The target was Beige protein homolog 1 (BEACH-type PH domain) from Schizosaccharomyces pombe.

Target sequence: ESGDSIQDVYNVSRIFGLEATEGILLLGKQYLYLMDNFFLRSDNEIVDVNDNSIIDERDPYLQLLHLQSLSSSGKVRRHISKENNWHWDFIDLSLVLKRFYLLRDVGLELFFKDGRSFLTILSNTKNRDSLYQKLV

Starting antibody Fv, numbered sequentially along each chain: VH: QVQLVQSGAEVKKPGASVKVSCKAFGYTFTDNKMHWVRQAPGQGLEWVGWINPNNGDTRYAQKFQGRVTMTRDTSISTAYMELSRLRSDDTAVYYCARNGKYHLGGFPSWGQGTMVTVSS VL: DIQMTQSPSSVSASVGDRVTIACQASQYISFALNWYQQRPGKAPQLLIYASMFLQSGVPSRFSGSGSGTDFTLTINSLQPEDFATYYCQQFYSRTYTFGGGTKLEIK

This is the structural model for those sequences.
């Protein structure tokens, strides 16, 4: 939202059905944000997920999930709602659960008061636990 | 507090080279890219390029390819920009600016600027 | 390189006015756009990052919006200190190009 400022950024893959969408999850002061198709490099630069510079930084497991989810020609975009806010108020976050995803302890499922939920996976358990601690 | 302190003003003749320094304080120098941006008198901002201080990788704007070299010395947290074969239209203030960790490509910190004057 | 076109190149306005400045990218850049304010004789200062986020210390009368190719910076209730030059800048392609600037002048 306008007027918010970002406190933390995480590389995530959002799981929806059989699809995994790479992106960054942003923690503001008041809102949680999800921006698809960006990647946070180790030098803190945000780049498009199709940029060649992330090949060496991308987790091999997440790379396999991207290939398995098979997206069209490099313009991998999930639906952007017309009501769309790429954001949720933290006040509306009702439950956060740690999950295994395909035998890795790297998942985080977020539940909101309006009944919506989504599953994210992170590159390693340490980053997942870091995000978990920020949300609870 | 993050602070970027640049070297002093330079006067050069056409054909010469100039090397501007930018010393970083208040953050881990190797964690963020350093950018160089110039501004000719009365003109807009023009991005020159960046250096990744961790590994020395660089990217330059096409206009400056072949004339600019960006380097760094991590032991003193200092980035450098060298521009060669100077022309009068290279007269400008040269700024260093860094990426922010949580600023998504924005430059939250800028040096004070270094005036480079190229005159015959 | 991605080209950034700002409009207008200058605007005259009075204190209290609402001012909107536009920036257009030559190709799709998602939200990868920043806004800077530069007062005469000073280094630029980050105002808005990633189209919509406010830098620490920037007044709430400033807001940004847009995605894709068309972006706007809006200043509600213009103040005397807001008379400056404003630049947009893309960061989508790791080649951080600036727009030509918009000079905001007091009427």
């Amino acid at each position: 939202e306008s007027g918010d400022s970002i406190q933390d950024v995480y590389n995530v893959s959002r799981i929806f059905g059989l699809e995994a969408t790479e992106g960054i999850l942003l923690l503001g002061k008041q809102y949680l944000y999800l921006m698809d198709n960006f990647f946070l490099r180790s030098d803190n630069e945000i780049v498009d997920v199709n940029d060649n510079s992330i090949i060496d930084e991308r987790d091999p497991y997440l790379q396999l999930l991207h290939l398995q989810s098979l997206s069209s020609s490099g313009k991998v975009r999930r639906h952007i709602s017309k009501e769309n806010n790429w954001h949720w108020d933290f006040i509306d976050l009702s439950l956060v659960l740690k999950r295994f995803y395909l035998l890795r302890d790297v998942g985080l499922e977020l539940f909101f008061k309006d009944g919506r939920s989504f599953l994210t996976i992170l590159s390693n358990t340490k980053n997942r636990d870091s995000l978990y601690q920020k949300l609870v | 507090q993050v602070q970027l302190v640049q070297s002093g003003a330079e006067v050069k003749k056409p054909g010469a080279s100039v090397k501007v320094s930018c010393k970083a304080f208040g953050y881990t120098f190797t964690d963020n890219k350093m950018h160089w941006v110039r501004q000719a008198p009365g003109q807009g901002l023009e991005w020159v390029g960046w250096i990744n201080p961790n590994n020395g990788d660089t990217r330059y704007a096409q206009k400056f390819q072949g004339r600019v070299t960006m380097t760094r010395d991590t032991s003193i947290s200092t980035a450098y920009m060298e521009l060669s074969r100077l022309r009068s239209d290279d007269t400008a203030v040269y700024y260093c600016a860094r990426n922010g960790k949580y600023h998504l490509g924005g430059f939250p910190s800028w040096g004070q600027g270094t005036m480079v004057t190229v005159s015959s | 390189d991605i080209q950034m076109t700002q409009s207008p190149s200058s605007v005259s306005a009075s204190v209290g006015d609402r001012v909107t400045i536009a920036c257009q990218a030559s190709q799709y850049i998602s939200f990868a756009l920043n806004w800077y304010q530069q007062r005469p004789g000073k280094a630029p200062q980050l105002l808005i990052y990633a189209s919509m986020f406010l830098q620490s210390g920037v007044p709430s009368r400033f807001s940004g919006s847009g995605s894709g190719t068309d972006f706007t910076l809006t200043i509600n209730s213009l103040q005397p200190e807001d008379f400056a030059t404003y630049y947009c800048q893309q960061f989508y392609s790791r080649t951080y190009t600036f727009g030509g600037g918009t000079k905001l002048e007091i009427k």

All structures and effects on binding described here were computed, and none was measured.

## Trial 1: VL 53 and 94

Mutating VL phenylalanine 53 to tyrosine and VL arginine 94 to alanine was predicted to be deleterious, and the starting design remained the template. In a shifted pose, Tyr53 in CDR-L2 hydrogen-bonded to target Asn85 but lost the phenylalanine's contacts with Ile6 and Leu26. Ala94 in CDR-L3 could not replace the arginine's salt bridges to target Glu45 and Asp51. Either loss may have contributed.

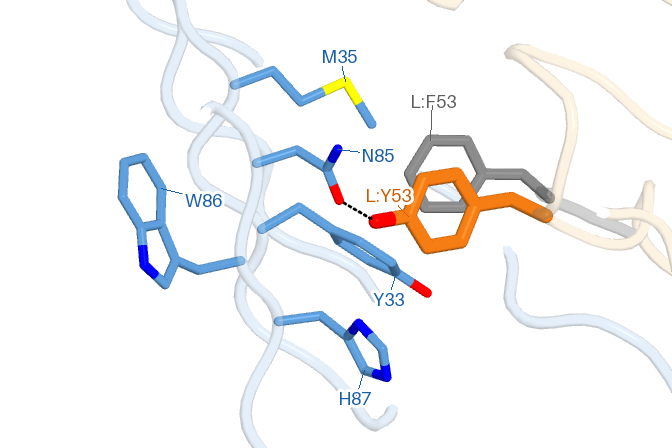
VL phenylalanine 53 (gray, overlaid on the new pose) to tyrosine (orange), with target Tyr33, Met35, Asn85 and His87 (blue). The close-ups each come from a single predicted structure, whose polar contacts are dashed; the description keeps to bonds found in a majority of the models.

## Trial 2: VH 32 and 102, VL 91

A variant combining VH asparagine 32 to histidine, VH tyrosine 102 to valine and VL phenylalanine 91 to isoleucine ranked lower and was discarded. His32 in CDR-H1 preserved a hydrogen bond to target Asn44, and Val102 in CDR-H3 still lay along target residues 6 to 9. VL 91 had scarcely reached the target to begin with. These contacts did not explain the decline, although VH Asn52 lost its hydrogen bond to target Asp43.

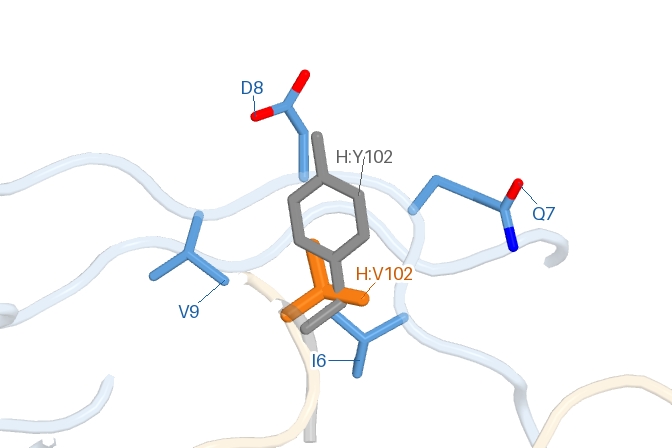
VH tyrosine 102 to valine, with target Ile6, Gln7, Asp8 and Val9.

## Trial 3: VH 102 and VL 31

With VH tyrosine 102 to lysine and VL phenylalanine 31 to arginine, the design was predicted to bind better and became the template. Lys102 retained contact with target Ile6 and Gln7 but not Asp8 or Val9. Arg31 in CDR-L1 gave up aromatic packing against target Met35 and Phe38 and only grazed the surface. Added positive charge may have suited this acidic target, but neither residue formed a salt bridge.

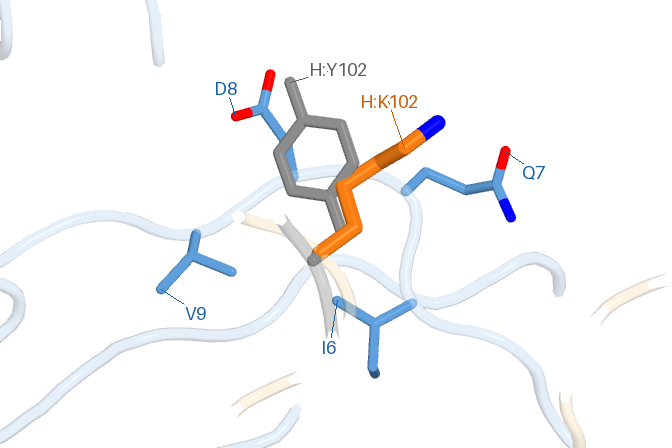
VH tyrosine 102 to lysine, with target Ile6, Gln7, Asp8 and Val9.

## Trial 4: VH 102

Reverting VH lysine 102 to tyrosine had a negative predicted effect, so the template kept lysine. The tyrosine recovered target Asp8 and Val9 and hydrogen-bonded to the Gln7 backbone. However, the pose shifted, costing VH Asn32 its hydrogen bond to target Asn44 and VH Lys33 its packing against target Asp43 and Glu45. These losses may have outweighed the local gain.

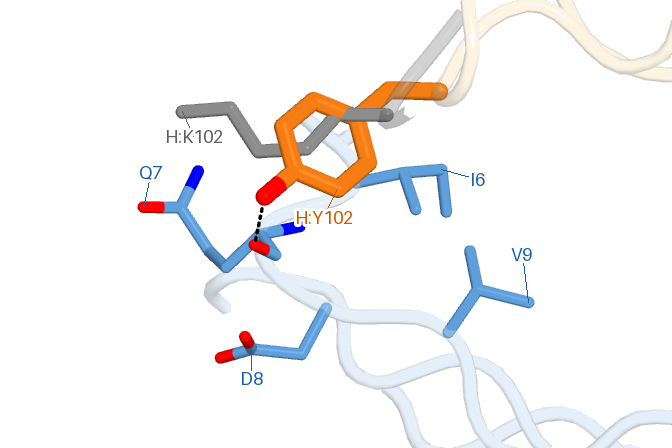
VH lysine 102 to tyrosine, with target Ile6, Gln7, Asp8 and Val9.

## Trial 5: VH 102 and 105, VL 32

The combination of VH lysine 102 to tyrosine, VH glycine 105 to histidine and VL alanine 32 to methionine was predicted to be beneficial and was carried forward. In a rearranged pose, Tyr102 rested against target Asp8, Val9, Leu40 and Asn44 and hydrogen-bonded to the Val9 backbone. His105 bonded to the target Ile6 backbone, whereas glycine had made little contact, and the longer Met32 reached target Ile46 as well as Phe38. Backbone hydrogen bonds from VH Lys101 and His103 replaced the bonds from CDR-H1 to target Asn44.

Because tyrosine alone had ranked lower, the benefit appeared to depend on His105, Met32 or both, perhaps through the new seating of CDR-H3.

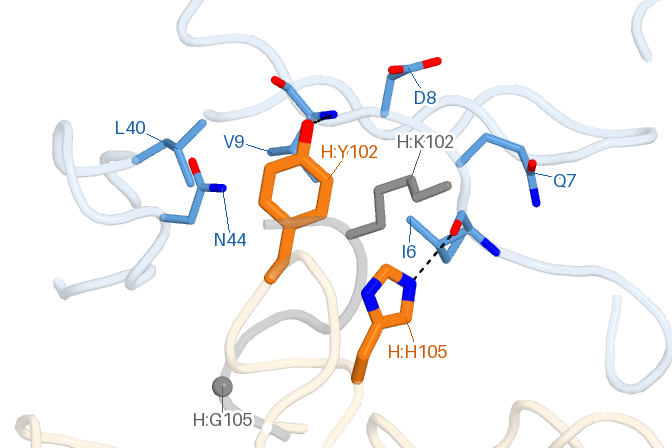
VH lysine 102 to tyrosine and glycine 105 to histidine, with target Ile6, Asp8, Val9, Leu40 and Asn44.

## Trial 6: VH 102 and VL 94

Changing VH tyrosine 102 to glutamate and VL arginine 94 to asparagine was predicted to be strongly deleterious, and neither mutation was kept. The complex could not be modelled reliably, so the new contacts were unknown. Plausibly, an acid near target Asp8 was unfavorable, compounding the removal of the tyrosine ring and of the arginine's salt bridge to target Glu45.

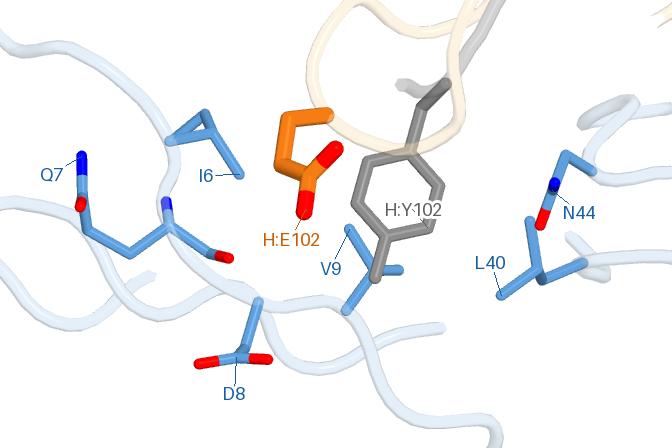
VH tyrosine 102 to glutamate, with target Asp8, Val9, Leu40 and Asn44.

## Trial 7: VH 103

The single mutation of VH histidine 103 to serine ranked slightly higher and entered the template. Serine kept the backbone pairing with target Asn44, the hydrogen bond to the Ile46 backbone and the contact with Glu45, losing only packing against Ile46. The smaller side chain may have made room around target Glu45, which gained a hydrogen bond from VL Tyr96 and packing from VL Arg94.

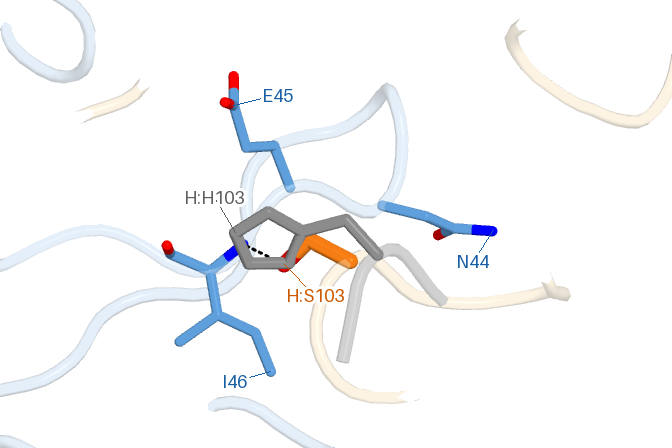
VH histidine 103 to serine, with target Asn44, Glu45 and Ile46.

## Trial 8: VL 31

Returning VL arginine 31 to phenylalanine was predicted to be neutral, and arginine stayed. The ring settled against target Met35 and Phe38, whereas arginine had lacked a consistent partner, but VL Leu54 lost its backbone bond to target Ser2. Covering more of this hydrophobic patch thus brought no net predicted gain.

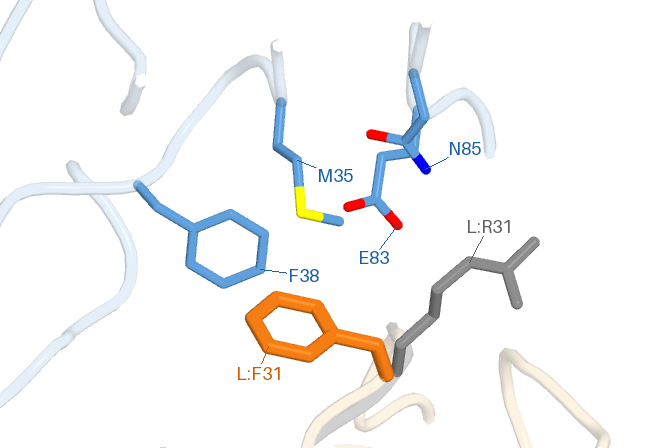
VL arginine 31 to phenylalanine, with target Met35, Phe38, Glu83 and Asn85.

## Trial 9: VH 55 and VL 32

Together, VH asparagine 55 to aspartate and VL methionine 32 to phenylalanine left the ranking about unchanged and were not adopted. Position 55 in CDR-H2 made no lasting target contact in either form. Phe32 kept target Phe38 and Ile46 and added Met35, suggesting that either large hydrophobic residue could serve here.

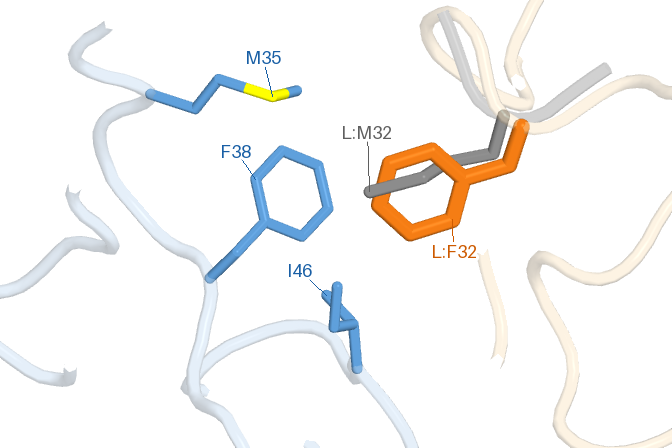
VL methionine 32 to phenylalanine, with target Met35, Phe38 and Ile46.

## Trial 10: VH 105 and VL 30

The predicted effect of VH histidine 105 to methionine with VL serine 30 to tryptophan was negligible, and the template stood. Met105 exchanged a hydrogen bond to the target Ile6 backbone for packing against that residue. Trp30 kept target Phe38 and reached Arg78, while VL Tyr96 lost its bond to target Glu45. Gains and losses may have cancelled.

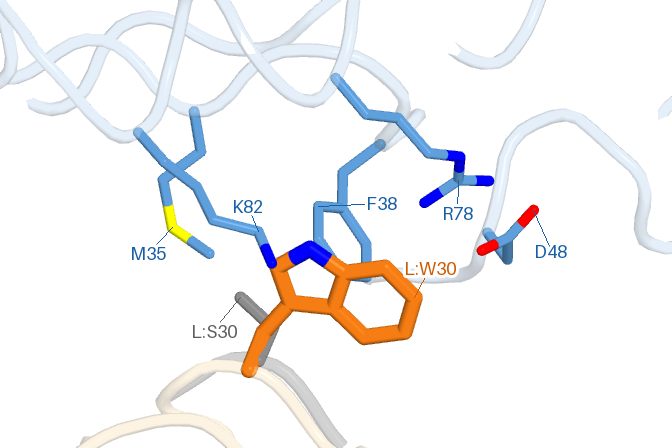
VL serine 30 to tryptophan, with target Met35, Phe38, Asp48, Arg78 and Lys82.

## Trial 11: VH 102 and VL 96

A design carrying VH tyrosine 102 to serine and VL tyrosine 96 to arginine was predicted to bind slightly worse and was set aside. Of the tyrosine's target partners, the short Ser102 retained only Asn44. Arg96 turned a hydrogen bond to target Glu45 into a salt bridge, but VL Arg94 lost its own bridge to that acid, so the ion pair was effectively relocated.

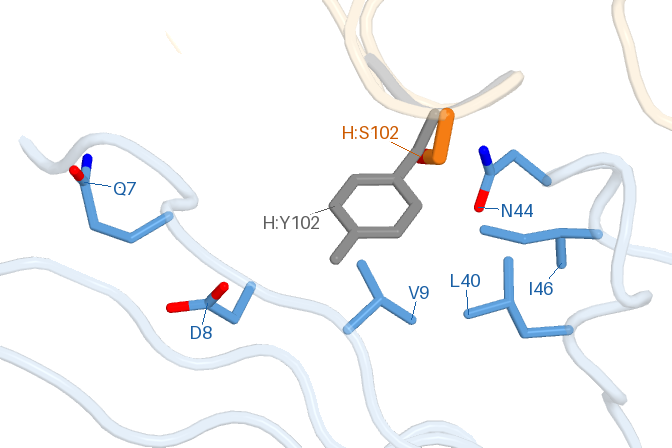
VH tyrosine 102 to serine, with target Asp8, Val9, Leu40 and Asn44.

## Trial 12: VL 94

Mutation of VL arginine 94 to glutamate was predicted to be neutral and was not retained. Arginine had paired with target Glu45 while lying near the like-charged Arg41. Glutamate paired with target Arg41 but lay near Asp43, Glu45 and Asp51. On this mixed surface, either charge apparently met both attraction and repulsion.

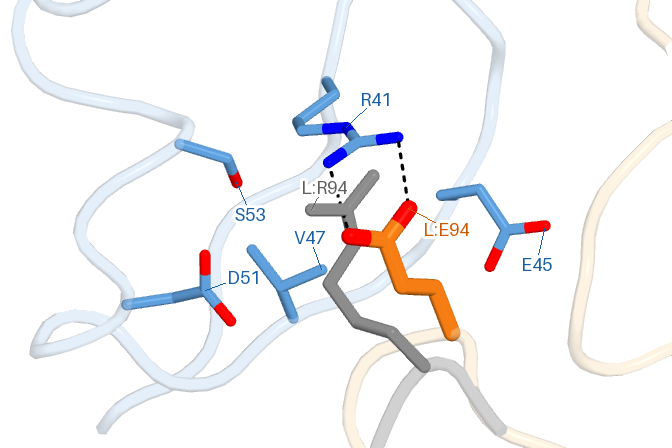
VL arginine 94 to glutamate, with target Arg41, Glu45, Val47, Asp51 and Ser53.

## Trial 13: VH 102

Changing VH tyrosine 102 to asparagine gave about the same ranking, leaving the template unaltered. Asn102 touched target Leu40 and Asn44 but lost Asp8 and Val9. New hydrogen bonds, from VH Lys101 to the target Gln7 backbone and from VL Ser67 to target Glu83, may have compensated. An aromatic ring therefore seemed dispensable here.

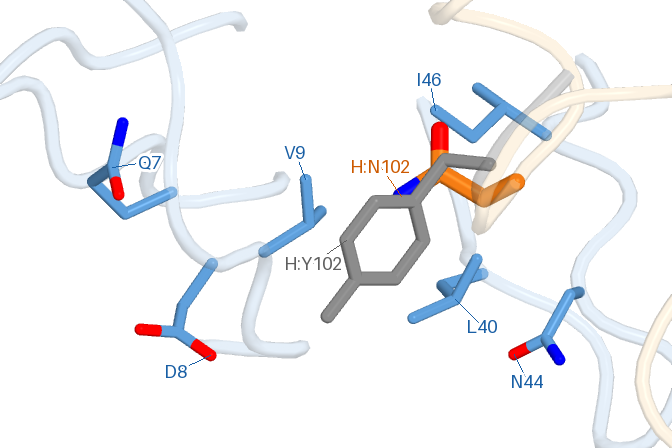
VH tyrosine 102 to asparagine, with target Asp8, Val9, Leu40 and Asn44.

## Trial 14: VH 102 and VL 53

Pairing VH tyrosine 102 to tryptophan with VL phenylalanine 53 to methionine had a negative predicted effect, and both were dropped. Trp102 covered the tyrosine's site and target Gln7 but lacked the hydrogen bond to the Val9 backbone, and VH Lys101 lost its salt bridge to target Asp8. Met53 held target Ile6 and Tyr33 but no longer reached Glu1 or Asp4. The contributions of the mutations could not be separated.

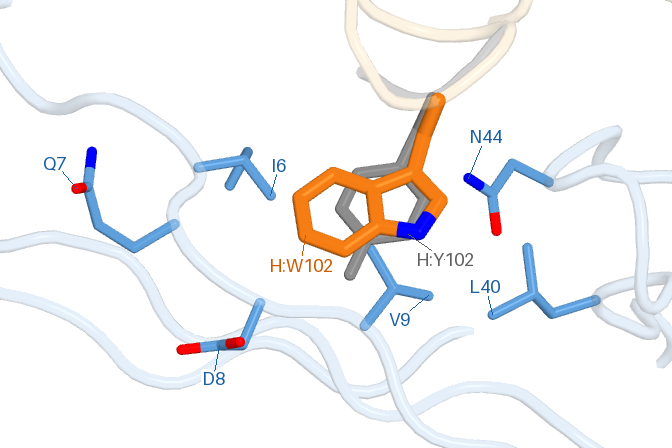
VH tyrosine 102 to tryptophan, with target Gln7, Asp8, Val9, Leu40 and Asn44.

## Trial 15: VH 101 and 107

VH lysine 101 to arginine, made alongside VH phenylalanine 107 to leucine, was predicted to be neutral, and the template was retained. Arg101 preserved the salt bridge to target Asp8 and the backbone bond to Asn44, adding a bond to the Gln7 backbone. Position 107 had no persistent target contact before or after. Either basic residue appeared adequate at 101.

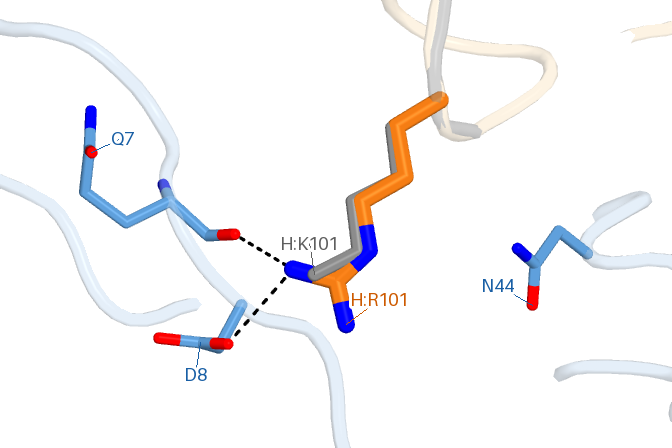
VH lysine 101 to arginine, with target Gln7, Asp8 and Asn44.

## The resulting design and the target's preferences

The best design was the template from trial 7, which was predicted to bind far better than the starting Fv. It carried VH histidine 103 to serine, VH glycine 105 to histidine, VL phenylalanine 31 to arginine and VL alanine 32 to methionine.

Final sequence: VH: QVQLVQSGAEVKKPGASVKVSCKAFGYTFTDNKMHWVRQAPGQGLEWVGWINPNNGDTRYAQKFQGRVTMTRDTSISTAYMELSRLRSDDTAVYYCARNGKYSLHGFPSWGQGTMVTVSS VL: DIQMTQSPSSVSASVGDRVTIACQASQYISRMLNWYQQRPGKAPQLLIYASMFLQSGVPSRFSGSGSGTDFTLTINSLQPEDFATYYCQQFYSRTYTFGGGTKLEIK

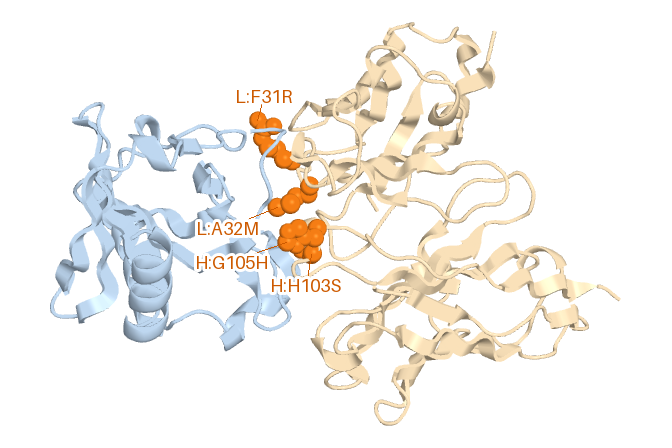
The final complex, with the target in pale blue, the Fv in pale orange and side chains that differ from the start as orange spheres.

The predictions favored a CDR-H3 that hydrogen-bonded to the target backbone at Ile6, Val9, Asn44 and Ile46. This loop had a basic residue at VH 101 facing target Asp8, tyrosine or asparagine at 102, a small polar serine at 103 and histidine at 105, where methionine was tolerated in combination. VH Leu104, which was never varied, lay against target Ile6, Leu26 and Ile46.

Around this loop, the favored designs placed a large hydrophobic residue at VL 32 against target Phe38 and Ile46, and kept VL Phe53 on target Ile6 and Tyr33. VH Lys33, VL Arg94 and VL Tyr96 engaged target Glu45, although glutamate at VL 94 ranked about equally.

The predictions argued against valine, glutamate or tryptophan at VH 102 (and mildly against serine), replacement of VL Phe53, and alanine or asparagine at VL 94, though each was tested only alongside other mutations. Extra aromatic bulk at VL 30 to 32 brought no predicted advantage, and new local contacts were often accompanied by losses elsewhere in the interface.